User: The target is an alpha/beta hydrolase fold-3 domain-containing protein from Perkinsus olseni, possibly just one domain of it.

Target: MGVSPERIAIAGDSAGGDMAVLALVQLRNKKIPLPGCACLLSPWVDLADKVDYFDQTPQQTPRELPGSESVTSSSRRGSSRRRKSSYDQGAYTCVDYLPADLVVDFAQLAIGDISADDPRVSAMYADLRGLPDMLIHAGQAELLLPQIERFAAKFSAQKSDRVELEYREFEDMVHVFQLFSFCCGPDEAPNRSLSDIADFIQRHTQPRVVSDNGNPLS

Starting nanobody: QVQLQESGGGLVMTGGSLRLSCAVSGRTSSIALTAWFRQAPGKEREFVSGMSWRLGITYSADSVKDRFTISRDKTKNTVYLQMNSLKPEDTAVYYCAADDRFISGRRLKAERFEYWGQGTQVTVSS

Where is the site?

Expert: It centres on target strand residues E164 to E169, with neighbouring loops and helices. All structures and binding effects here come from a prediction model, not from measurement. Numbering is sequential along each chain, not by an antibody scheme.

User: Take the starting nanobody as the baseline. Its CDR3 residue R106 forms a salt bridge with target D161. Would R106P make it better?

Expert: Probably, yes, and this becomes the baseline. Proline rests against target R162, and nanobody S104 rearranges its hydrogen bonds. A stiffer loop may outweigh the lost salt bridge.

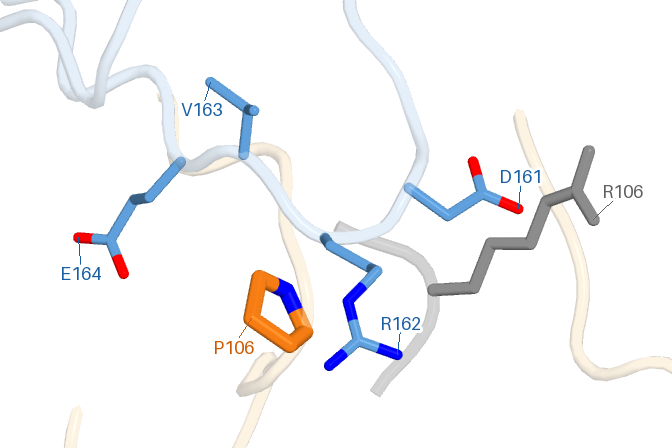
R106P near target D161 and R162, overlaid on the new pose, with the old side chain gray, the new orange and the target blue. Throughout, dashed lines are the polar contacts of just the one model drawn; the description keeps to bonds found in a majority of the models.

User: CDR3's R101 lies against target E166 and R168, near the similarly charged R203. Would R101K bind better or worse than the baseline?

Expert: Neither; it is predicted to bind about the same. Lysine keeps both contacts but brings its charge near target R168, perhaps trading one repulsion for another.

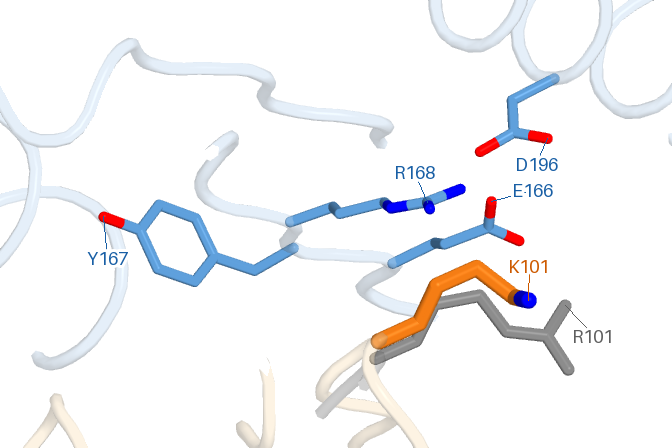
R101K beside target E166 and R168.

User: CDR1's R27 pairs with target E171. Tell me whether R27K improves affinity.

Expert: No, predicted affinity is steady. Lysine preserves the salt bridge, so either positive side chain seems adequate.

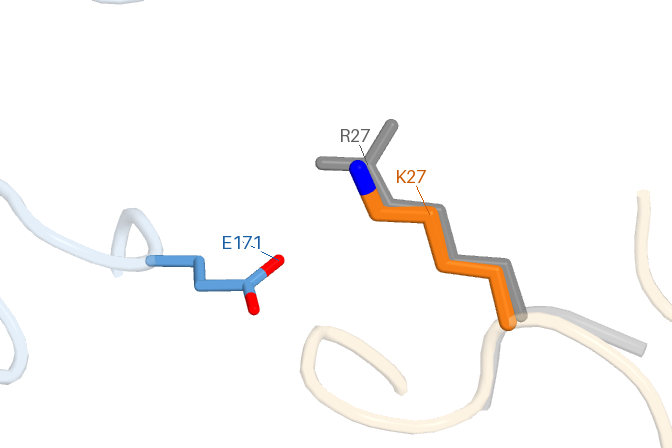
R27K beside target E171.

User: Nanobody S29 hydrogen-bonds to target Q140 and E171, while CDR2's R54 pairs with target E169. How would S29D+R54N+R101Y change engagement?

Expert: Modelled engagement weakens greatly. Aspartate faces the negative target E171, asparagine loses the salt bridge, and tyrosine reaches target H137 and D196. Poorer charge matching may contribute, but this design cannot separate the causes.

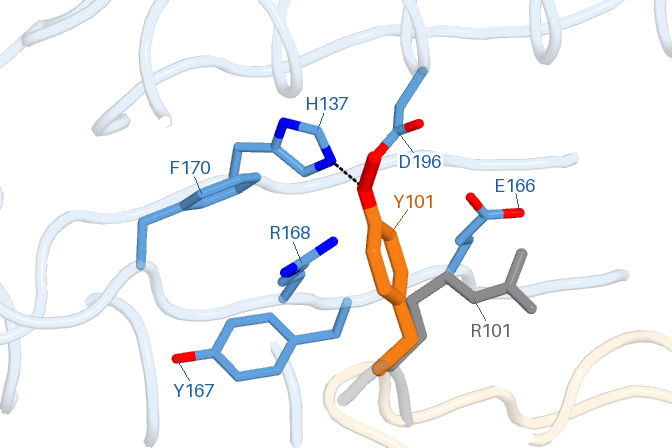
R101Y among target H137, E166, R168 and D196.

User: Would R101Y alone, replacing the arginine against target E166 and R168, make the binder better?

Expert: Probably not; it looks far worse. Tyrosine keeps those contacts and hydrogen-bonds to target H137 and D196, while nanobody I103 leaves target E164. The contacts do not readily explain so large a drop.

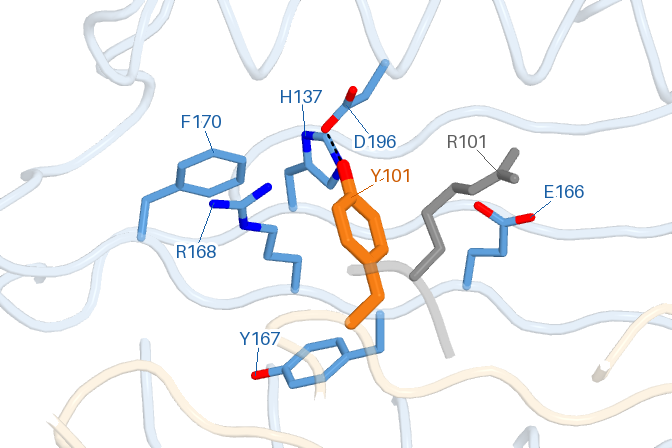
R101Y with target H137, E166, R168 and D196.

User: CDR2's I57 only grazes target A153 and S156. Would I57F bind better or worse?

Expert: Worse than the baseline, by prediction. Phenylalanine presses against both and target A157, so the helix may accommodate its bulk poorly despite the added contact.

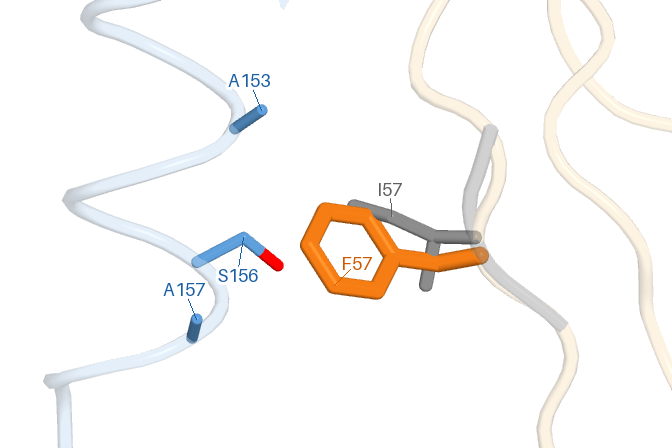
I57F beside target A153, S156 and A157.

User: Nanobody L55 touches target E149, A152 and Y167. In CDR3, F102 touches target L165 and Y167, and I103 touches target E164. Does L55R+F102Q+I103Y improve affinity?

Expert: No, predicted affinity drops sharply. The nanobody cannot be placed reliably, so its new contacts are unknown. Losing hydrophobic cover around target Y167 is a plausible cause.

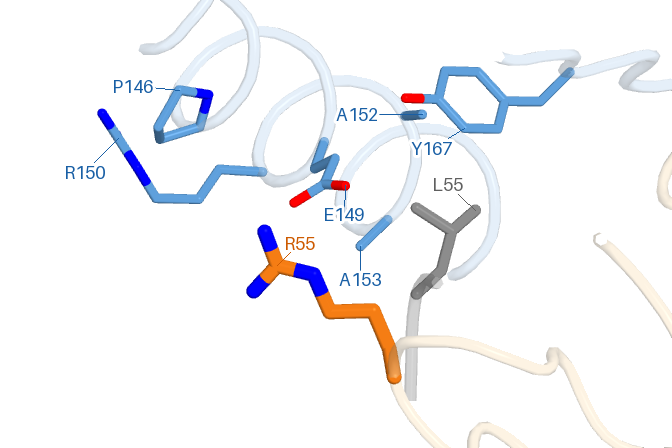
L55R overlaid on the earlier pose, near target E149, A152 and Y167.

User: Nanobody S104 hydrogen-bonds to target K159 and L165, while nanobody A32 and F113 make no lasting contact. How would A32G+S104Q+F113L change engagement?

Expert: Modelled engagement strengthens greatly, making this the baseline, with R106P retained. Glutamine keeps the backbone bond to target L165, lies against K159 and hydrogen-bonds to S156. Its reach may help, but the other two mutations, still out of contact, could matter by shaping the loops.

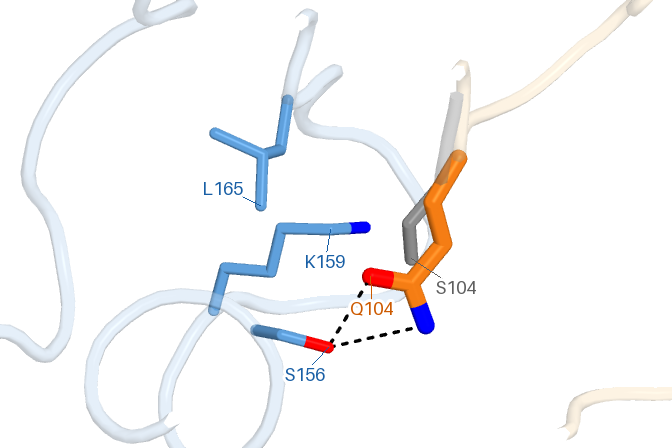
S104Q among target S156, K159 and L165.

User: Next to that glutamine, nanobody G105 skims the target around E164, and P106 touches target R162. Would Q104G+G105P+P106R make the binder better?

Expert: Probably not; it looks far worse. Arginine contacts target R162 and E164, but glycine keeps only the backbone bond to L165. Losing glutamine's contacts and moving the proline may both disturb the fit.

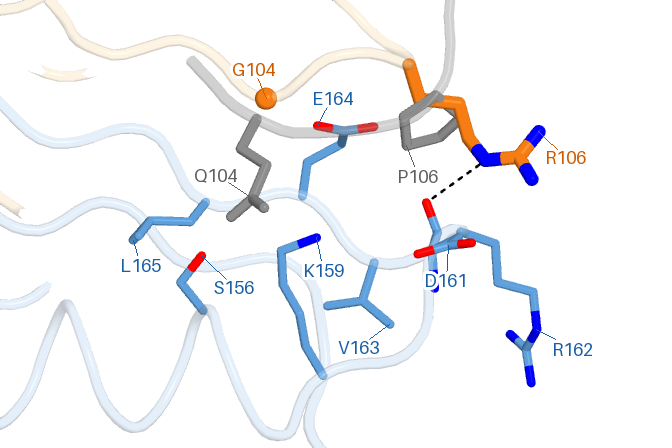
P106R and Q104G near target S156, R162, E164 and L165.

User: Nanobody R112 forms salt bridges with target E164 and E166, S29 bonds to target E171, and L55 covers target Y167. Would S29D+L55F+R112H bind better or worse?

Expert: It is expected to bind worse. Histidine loses both bridges, aspartate sits near target E171, and phenylalanine trades target E149 for A153. The charge changes are plausible culprits.

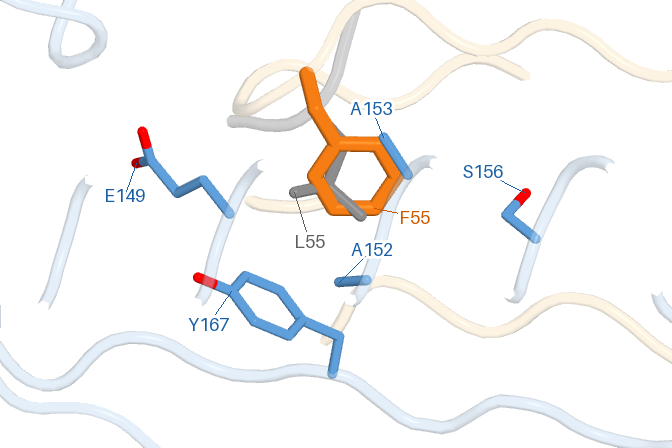
L55F near target E149, A152, A153 and Y167.

User: Nanobody I57 now rests on target A153. Does S29Y+I57Y+R112G, which also replaces that serine and arginine, improve affinity?

Expert: No, computed affinity falls steeply. Y29 reaches target P62 but loses the E171 bond, Y57 bonds to target A153's backbone, and G112 loses contact. The additions apparently cannot offset the losses.

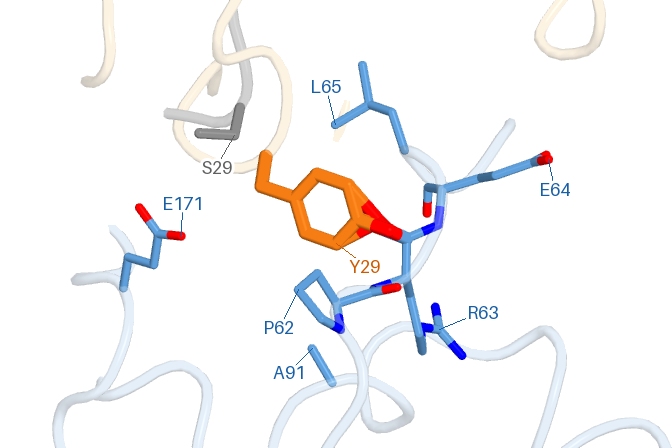
S29Y near target P62 and E171.

User: How would S29Y+R101K+F102I change engagement, given the old residues' contacts with target E171 and the L165 to R168 stretch?

Expert: Predicted engagement weakens. Tyrosine touches target E171 without serine's hydrogen bonds, and isoleucine keeps target Y167 but loses L165. R101K was neutral earlier, which points toward the other two mutations.

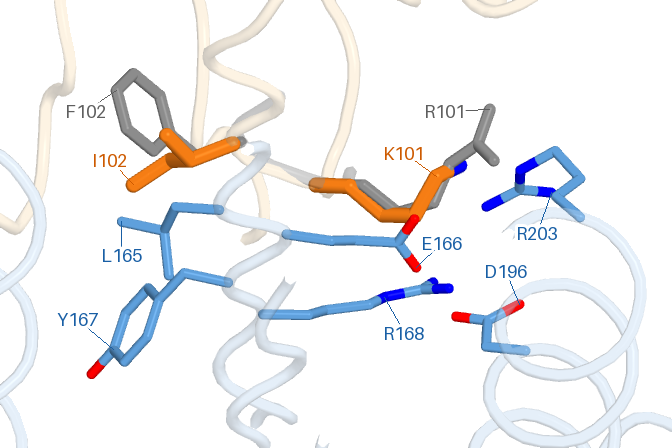
R101K and F102I along target L165 to R168.

User: Nanobody R54 now simply leans on target E169. Would R54K make the binder better?

Expert: Probably not; it looks unchanged. Lysine, also long and positive, keeps that contact.

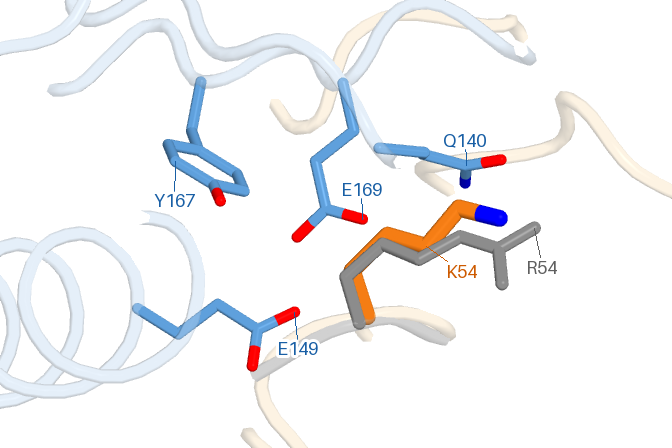
R54K near target Y167 and E169.

User: Nanobody S29 bonds to target E171, Q104 bonds to target S156, and G105 has little contact. Would S29L+Q104G+G105R bind better or worse?

Expert: Worse, according to the prediction. Arginine gains a salt bridge with target E164, but both of those hydrogen bonds disappear, which may cost more.

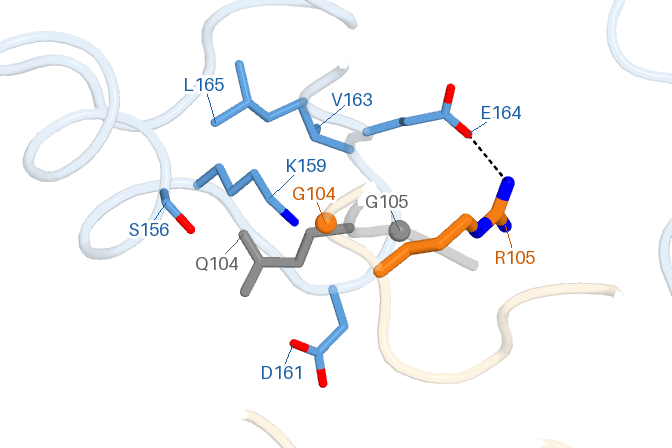
Q104G and G105R near target S156, K159 and E164.

User: Tell me whether G105R alone, replacing the glycine that brushes target E164, improves affinity.

Expert: No, predicted affinity holds steady despite the new bridge to target E164. The preceding loss therefore probably involves S29L, Q104G or both.

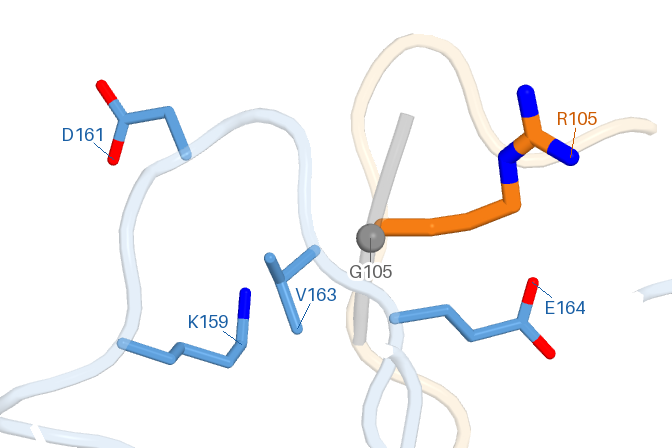
G105R beside target D161 and E164.

User: Nanobody L55, R101 and P106 touch target Y167, R168 and R162 respectively. How would L55G+R101Y+P106I change engagement?

Expert: Modelled engagement is much weaker. Glycine loses contact, tyrosine again reaches target H137 and D196, and isoleucine shifts to target D161. R101Y was damaging alone, and the missing leucine may add to that.

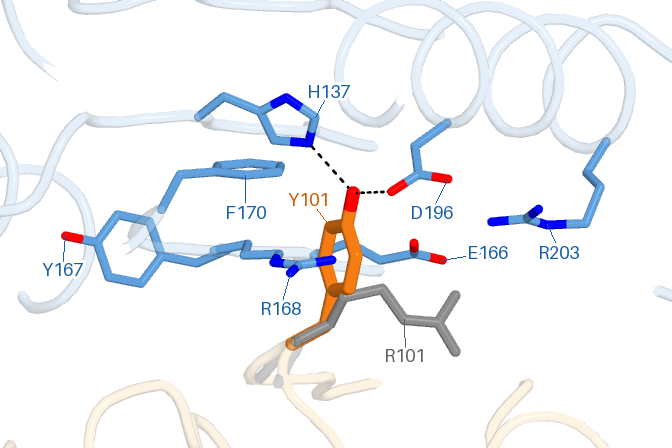
R101Y among target H137, R168, D196 and R203.

User: Nanobody D100 pairs with target R168, F102 covers target L165 and Y167, and P106 meets target R162. Would D100Q+F102R+P106Q make the binder better?

Expert: Probably not; it looks far worse, with no dependable placement from which to read contacts. Removing a salt bridge, an aromatic ring and proline's rigidity together may unseat CDR3.

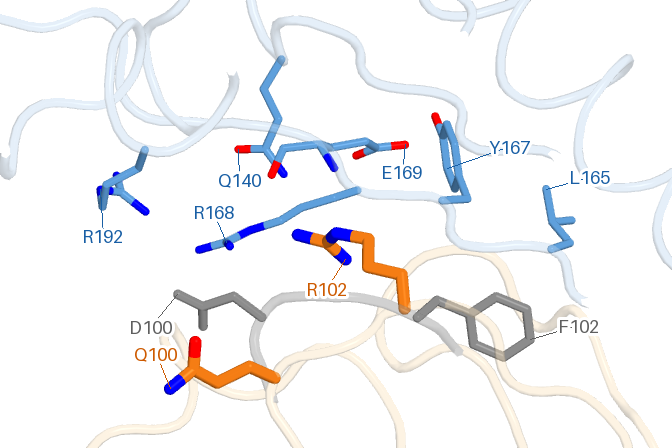
F102R and D100Q with target L165, Y167 and R168.

User: Which design is best overall?

Expert: A32G+S104Q+R106P+F113L, which is predicted to bind far better than the start and has a confidently modelled interface.

Sequence: QVQLQESGGGLVMTGGSLRLSCAVSGRTSSIGLTAWFRQAPGKEREFVSGMSWRLGITYSADSVKDRFTISRDKTKNTVYLQMNSLKPEDTAVYYCAADDRFIQGPRLKAERLEYWGQGTQVTVSS

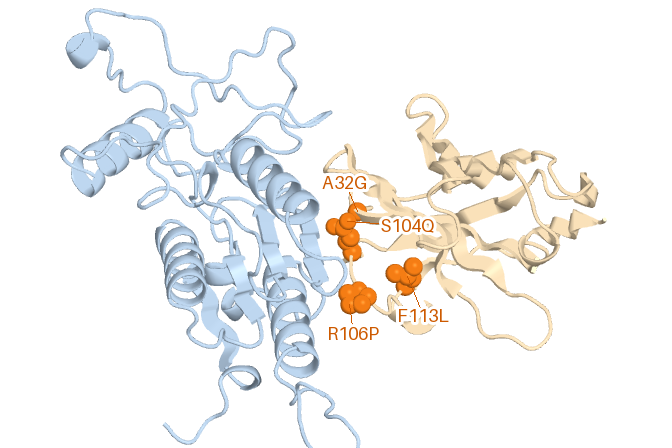
The final complex, with the target pale blue, the nanobody pale orange and mutated side chains as orange spheres.

User: What does this target want from a binder?

Expert: The predictions favor a CDR3 running along the target strand, with nanobody F102 and Q104 making backbone bonds to target Y167 and L165. Hydrophobic L55 and F102 on the nanobody cover target Y167. Proline is favored at 106, and glutamine at 104 in the company of G32 and L113.

Around that core, they favor matched charges: positive nanobody residues at 27, 54 and 112 facing target glutamates, and D100 facing target R168. Lysine serves about as well as arginine at 27, 54 and 101, while small, polar serine appears to suit 29.

They disfavor tyrosine at 101 and phenylalanine at 57, even though both add contacts. Replacing nanobody S29, L55, F102 or R112 also looks risky, although that evidence comes only from combined mutations.